# Changing a minibinder against a DUF3243 domain-containing protein

Target sequence: MNNNTETVENKVEDKLNEMSQEKKDNILSSFNEFKSYLGDKVTKGEKLGLNDNQLALAAKKTADYLATHEEPQNEAQYLLHELWKVGNEEEQHHLAHMLVKLVKE

Starting binder: EEEEEEEEEEEERRLRRLLIQLLSWAALILSGIDAIIALKLSGRDPNDEDAYEAAIRNAVDDAKAFARRLEERD

The predicted pose of the binder on its target:
């Protein structure tokens, strides 16, 4: 009797855990691919002697280019475009630097 | 009801799309690392604005291809 009750509770908990874990795995998989793709670029830059500040400045220059030459194509781009535009040079450099650190882990 | 399941699935797709859009934006910005790498490898002067802008355009185009791959993952 207790085993039947525990088995039913375990099945419900297992299904809830599977659902939560599956969603986490999907998000983590996309994030891990993002970090792998961009982390390789950071590694290449470091082999050429570029430090985090120099990599962040290159990223900042690209964001400035995008803000000038590309129109936002979706809601996330629109928000991030506006966020970039309200920042001063130091804030923009810090954001870019945070992104470089994010992909190095 | 099946309608509630469809609403939950659509909401999950919308959230995932927004997350992919955020990652794609970050990838576009960080693709500038490829641009500066290309300039250093080619020996071009970073003050050559035309060369730098061309390197940025190429890096951005490559990052857009990466963003499409993220969007197609399921």
């Amino acid at each position: 009797m207790n085993n039947n009750t525990e088995t039913v509770e375990n099945k419900v908990e297992d299904k809830l855990n599977e659902m939560s874990q599956e969603k986490k795995d999907n998000i983590l998989s996309s994030f891990n691919e993002f970090k792998s793709y961009l982390g390789d670029k950071v590694t290449k830059g470091e082999k050429l002697g570029l430090n985090d500040n120099q990599l962040a400045l290159a990223a900042k220059k690209t964001a400035d280019y995008l803000a000038t030459h590309e129109e936002p194509q979706n809601e996330a781009q629109y928000l991030l475009h506006e966020l970039w535009k309200v920042g001063n040079e130091e804030e923009q450099h810090h954001l870019a630097h945070m992104l470089v650190k994010l992909v190095k882990e | 009801e099946e309608e509630e399941e469809e609403e939950e699935e659509e909401e999950e797709r919308r959230l995932r799309r927004l997350l992919i859009q955020l990652l794609s934006w970050a990838a576009l910005i960080l693709s500038g690392i490829d641009a500066i790498i290309a300039l250093k490898l080619s020996g071009r002067d970073p003050n050559d604005e035309d060369a730098y802008e061309a390197a940025i355009r190429n890096a951005v185009d490559d990052a857009k291809a990466f963003a499409r791959r993220l969007e197609e993952r399921d």

All structures and outcomes here are computed, not measured, with each effect taken from a comparison of predicted interfaces.

## Step 1: E12D/I33R/Y52I/R73Q

Binder E12 forms a salt bridge with target K23, I33 rests against target K41 and L55, Y52 meets target K61, and R73 bonds to target S29 and E33. Changing them together makes the binder far less sticky in the prediction, with no reliable docking position. Arginine beside a target lysine could be repulsive, but no single change can be blamed.

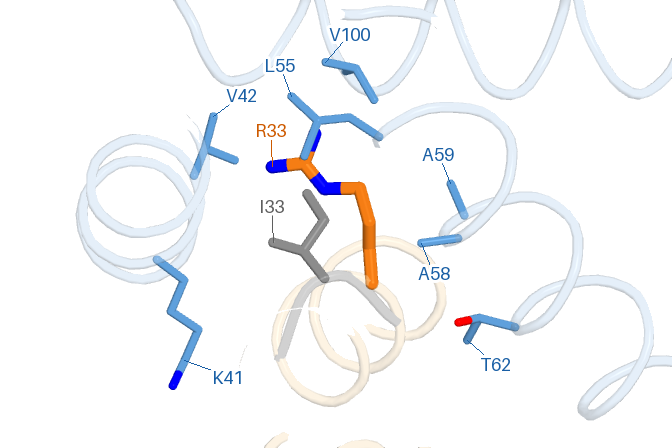
I33R near target K41, V42 and L55, with the old side chain gray, the new one orange and target residues blue. Throughout, dashed lines are the polar contacts of just the one model drawn; the text follows the consensus of the predictions, so the two can differ.

## Step 2: L23Y/W25L/L30W/I33D

On the binder's first helix, L23 touches target S30, F31 and F34, and W25 touches target L80. L30 sits among target L38, L99, V100 and V103, with I33 against target K41 and L55. Predicted binding comes out much weaker than for the starting design. The model finds no convincing placement, perhaps because extra bulk and a charge disrupt a largely nonpolar face.

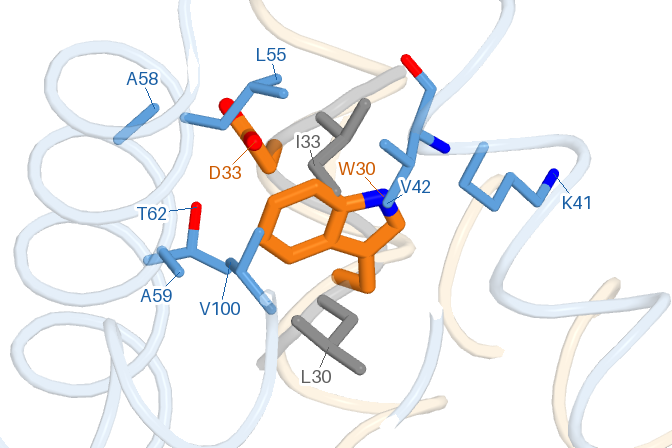
L30W/I33D near target K41, L55 and V100.

## Step 3: Y52M

Binder Y52, on the second helix, lies against target K61. For the methionine variant, the modelled interface binds better, making this the best design so far. M52 keeps K61 and reaches target A58, while binder I33 picks up target V42. A flexible nonpolar chain probably fits beside the alanine and the lysine's hydrocarbon stem more easily than a rigid ring.

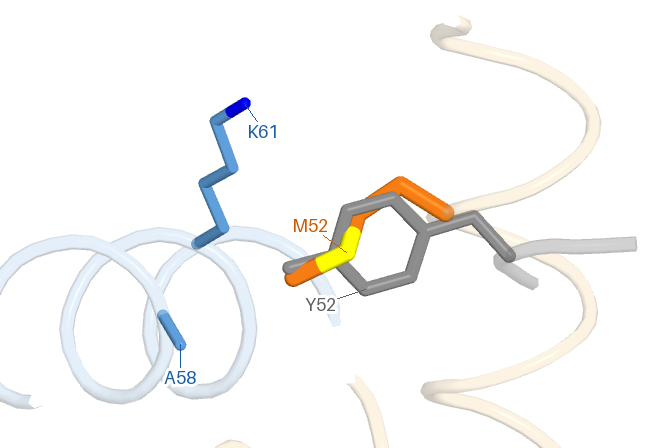
Y52M with target A58 and K61.

## Step 4: F66M

Binder F66, also on the second helix, meets the aromatic target residues F34 and Y37. Methionine here leaves the binder much less sticky, computationally, than the best design so far. M66 touches the same residues, but contacts shift elsewhere, with binder A26 losing target F34 and binder L70 gaining it. The phenyl ring may provide aromatic packing that methionine cannot match.

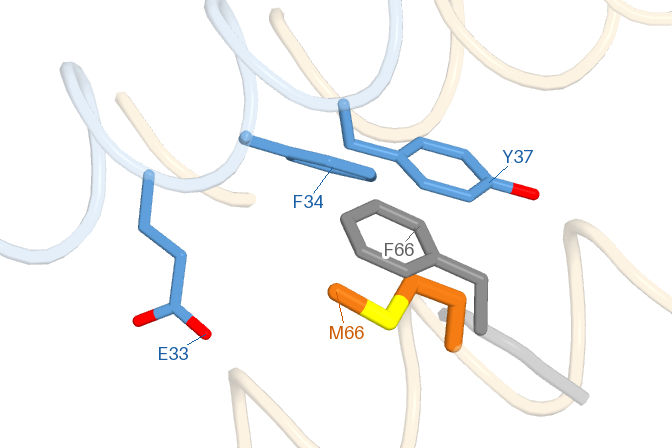
F66M with target E33, F34 and Y37.

## Step 5: S31F

Binder S31, on the first helix, only grazes target T62. With phenylalanine, predicted binding is far weaker than for the best design so far. No dependable complex emerges, so there are no new contacts to read. There may simply be no room for a ring.

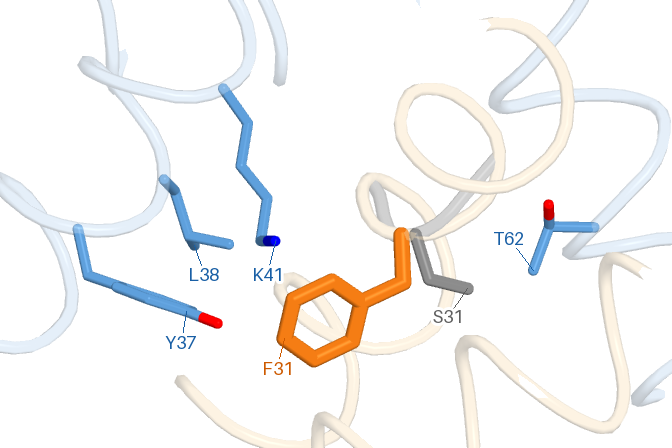
S31F near target Y37, L38, K41 and T62.

## Step 6: L30E

Binder L30 occupies the pocket lined by target L38, L99, V100 and V103. The glutamate variant is predicted to bind much worse than the best design so far. E30 still reaches the leucines but loses the valines. The likely cost is stripping water from a carboxylate in a greasy pocket that offers no compensating charge.

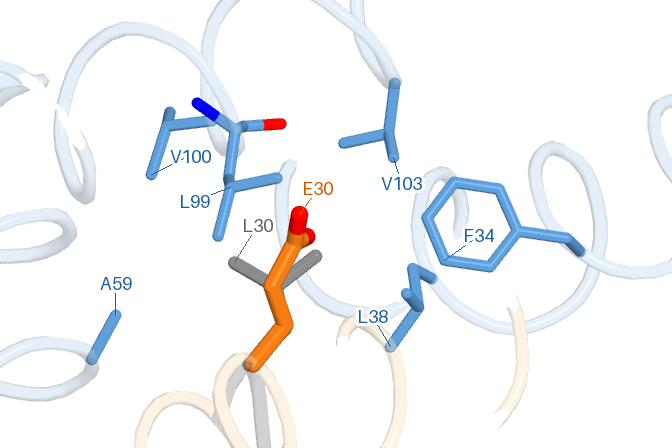
L30E among target L38, L99, V100 and V103.

## Step 7: Q21N/L22A/F66L/R73Y

Binder Q21 touches target N74 and A76, L22 touches target A76 and L80, F66 meets target F34 and Y37, and R73 pairs with target E33. These changes make the modelled binder far less sticky than the best design so far. The shorter N21 and A22 hardly reach their partners, and Y73 loses the salt bridge, although L66 keeps its neighbours. The losses probably add up.

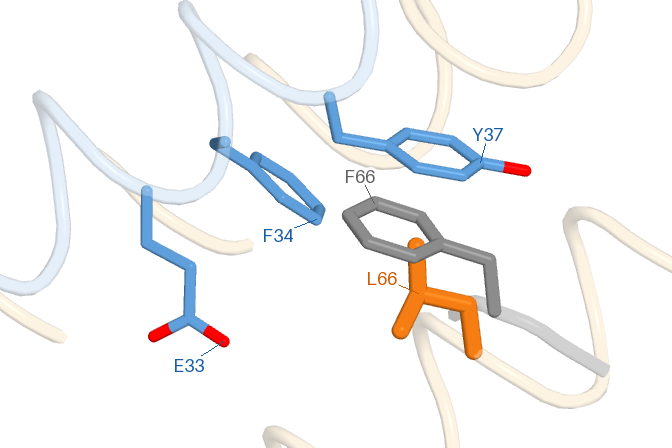
F66L with target E33, F34 and Y37.

## Step 8: E9D/I37V/K64R/R73E

Binder E9 has no lasting target contact, while I37 lies along target K44, G45 and L48. Binder K64 and R73 form salt bridges with target E70 and E33, respectively. Computed binding comes out weaker than for the best design so far. D9 stays unengaged and R64 keeps its bridge, but V37 loses target G45 and E73 loses its partner. Placing an acid near target E33 is a plausible contributor.

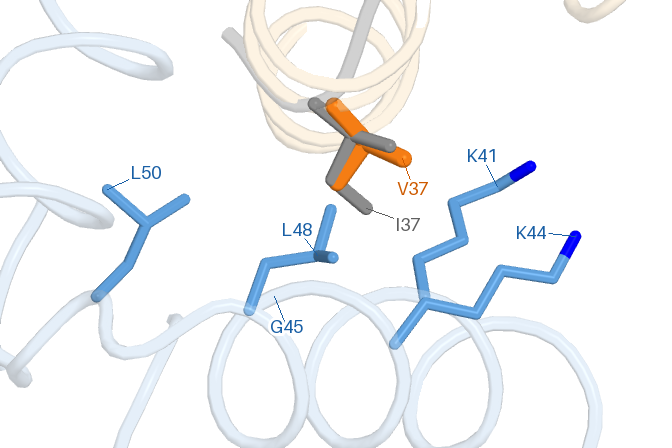
I37V with target K44, G45 and L48.

## Step 9: A26L/I36E/K64V/F66L

Binder A26 touches target F34, I36 touches target L50 and A58, K64 pairs with target E70, and F66 meets target F34 and Y37. This variant's predicted interface binds much worse than that of the best design so far. L26 adds target L99, but E36 loses target A58, and both V64 and L66 disengage. The lost packing and salt bridge may outweigh any gain at position 26.

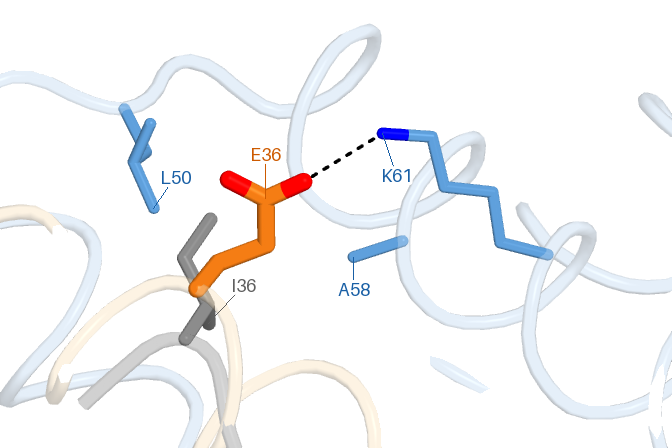
I36E near target L50, A58 and K61, with the old binder laid onto the new pose.

## Step 10: R16H/K40A/D62N/F66Y

Binder R16 and D62 just brush target N26 and Y37, respectively. Binder K40 lies on target L48 and L50, and F66 on target F34 and Y37. The changes leave the binder less sticky in the model than the best design so far. H16 hydrogen-bonds to target N26 and S30, N62 remains marginal, and A40 loses contact. Y66 bonds to the backbone of target E33 but gives up F34. The new hydrogen bonds apparently fail to repay the lost packing.

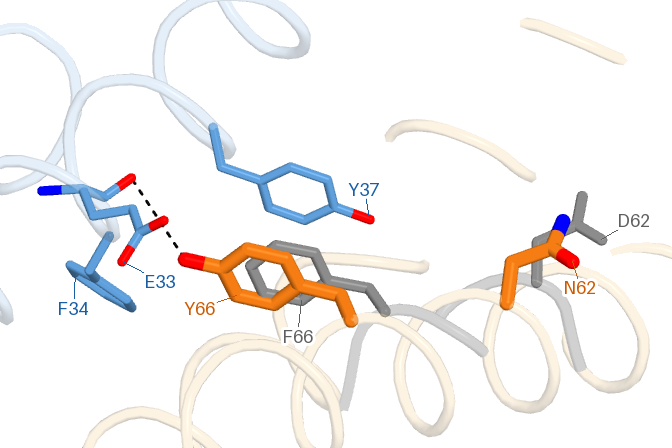
F66Y/D62N with target E33, F34 and Y37.

## Step 11: W25Y

In the best design so far, binder W25 rests on target L80 and L99. With tyrosine, predicted binding comes out stronger, and the change is kept alongside Y52M. Y25 holds L80 and trades L99 for target L66 and Q77. A smaller ring with a polar tip may better suit this mix of leucines and glutamine.

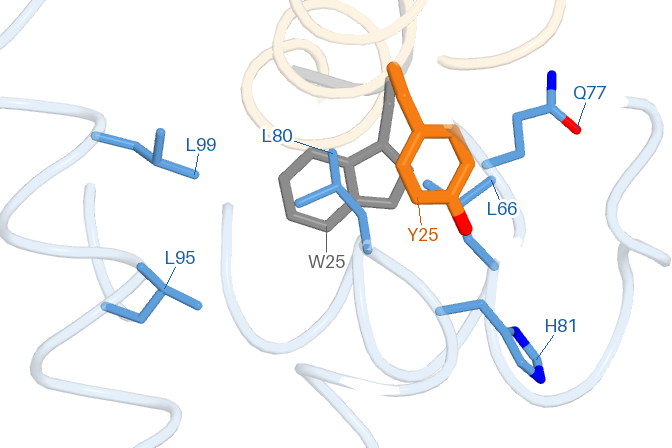
W25Y with target L66, Q77, L80 and L99.

## Step 12: E9M/I36V/K40I/F66V

Binder E9 is away from the interface, and I36 touches target L50 and A58. Binder K40 lies on target L48 and L50, hydrogen-bonding to the L48 backbone, while F66 meets target E33, F34 and Y37. The variant is expected to bind far worse than the best design so far. M9 finds no partner, V36 and I40 retain only L50, and V66 scarcely reaches Y37. Losing the ring is a likely factor, given step 4.

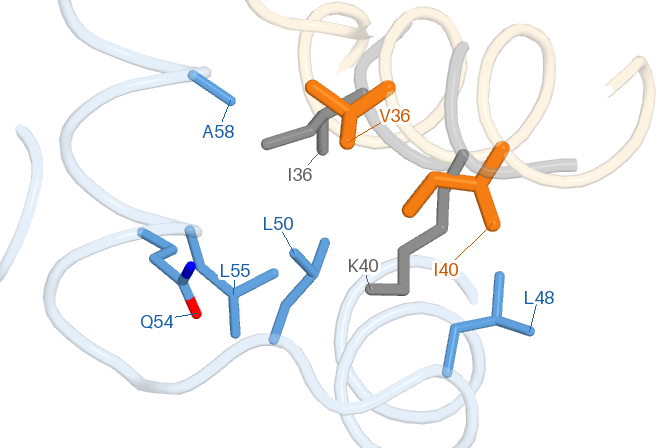
I36V/K40I near target L48, L50 and A58.

## Step 13: A27F

Binder A27, on the first helix, sits against target F34. Phenylalanine makes the predicted binder much less sticky than the best design so far. F27 adds target Y37 and L38, but binder L30 loses target V103, F66 loses target E33, and E12 loses its bridge to target K23. The ring probably acts as a wedge, gaining local contacts while unseating others.

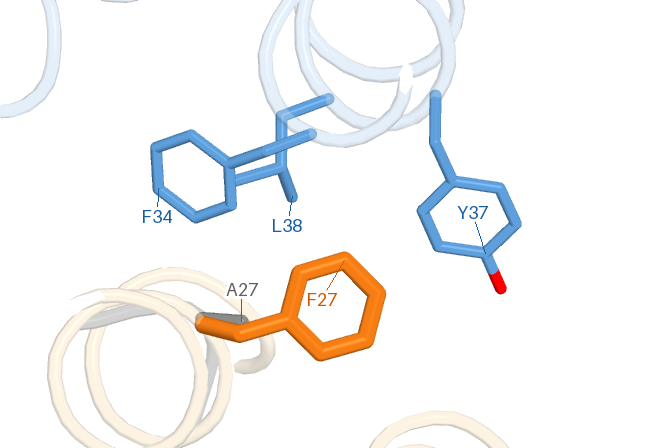
A27F with target F34, Y37 and L38.

## Step 14: E7G

Binder E7, near the N-terminus, has no steady partner on the target. With glycine, computed binding is about equal to that of the best design so far, which stays unchanged. G7 makes no stable contact either, so distance from the interface probably explains the indifference.

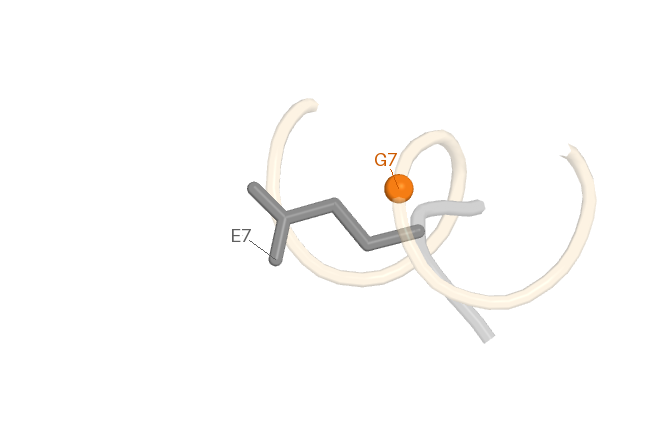
E7G, with no target residue close enough to be drawn.

## Step 15: L19F/A26I/I36A/P46I

Binder L19 skims target I27, A26 touches target F34, and I36 touches target L50 and A58. P46, in the binder's loop, grazes target K61. This variant's modelled interface binds better, so it becomes the best design so far. F19 settles on target I27 and F31, I26 spans target F34 and L99, and I46 meets target Q54. Meanwhile A36 nearly loses its partners, and binder K40 leaves target L50. Added nonpolar packing probably outweighs those losses, though no change is tested alone.

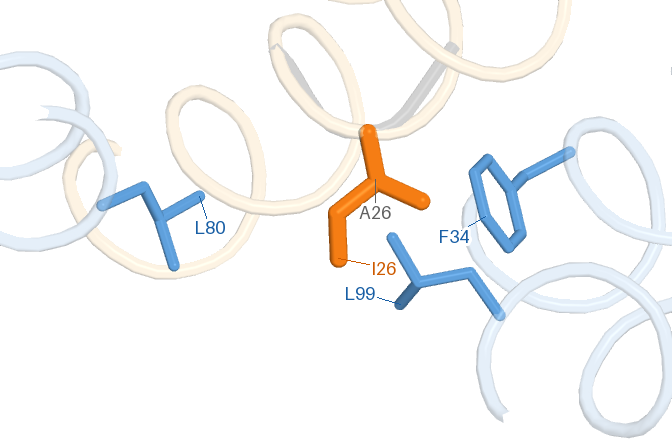
A26I with target F34, L80 and L99.

## Step 16: E9D/Y25W/I26A/R44E

Binder E9 and loop residue R44 have no steady target contacts. Binder Y25 touches target L66, Q77 and L80, and I26 touches target F34 and L99. The changes render the binder less sticky in the prediction than the best design so far. W25 returns to L80 and L99, A26 keeps only F34, and binder M52 loses target A58 and K61. D9 and E44 remain unengaged, so the reversions are the likelier cause, consistent with step 11.

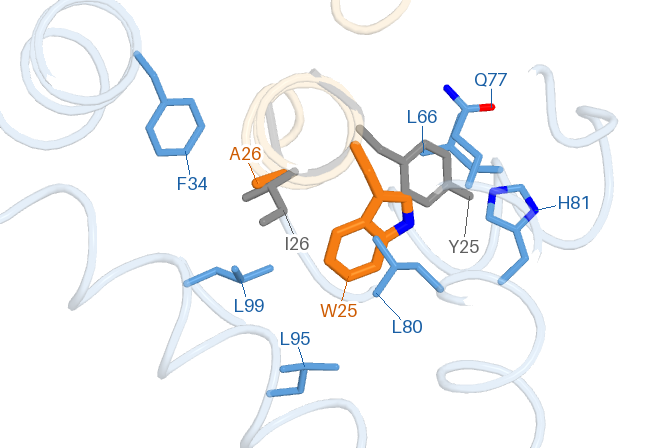
Y25W/I26A with target F34, L66, Q77, L80 and L99.

## The final design

The best design overall comes from step 15 and carries L19F/W25Y/A26I/I36A/P46I/Y52M. It has a confidently modelled interface and is predicted to bind far better than the start.

Final binder: EEEEEEEEEEEERRLRRLFIQLLSYIALILSGIDAAIALKLSGRDINDEDAMEAAIRNAVDDAKAFARRLEERD

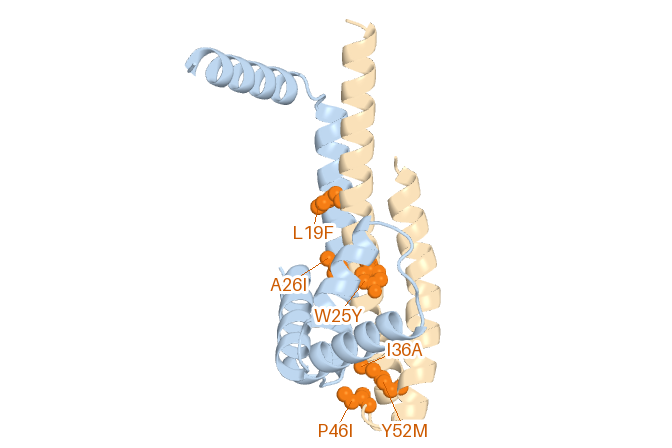
The final complex, with the target pale blue, the binder pale orange and side chains that differ from the start as orange spheres.

## What this target wants

The predictions favor a mostly nonpolar first helix with carefully sized side chains. Binder L30 fills the pocket of target L38, L99, V100 and V103, supported by binder L22, L23, I29, I33 and I37. Tyrosine is preferred to tryptophan at binder position 25. Larger hydrophobic residues at 19, 26 and 46 belong to the best design, but their evidence is shared with I36A.

On the second helix, the predictions favor methionine over tyrosine at 52, beside target A58 and K61, and phenylalanine at 66, by target Y37. Every variant replacing F66 fares worse, though only F66M isolates that position. Binder E12, D34, K64 and R73 supply salt bridges to target K23, K41, E70 and E33, respectively, and look worth keeping, although none is changed alone.

The clearest things to avoid, according to the predictions, are an acid at binder position 30 and a bulky ring at 27 or 31, where alanine and serine do better. Extra contacts seem to help only when the rest of the interface stays seated.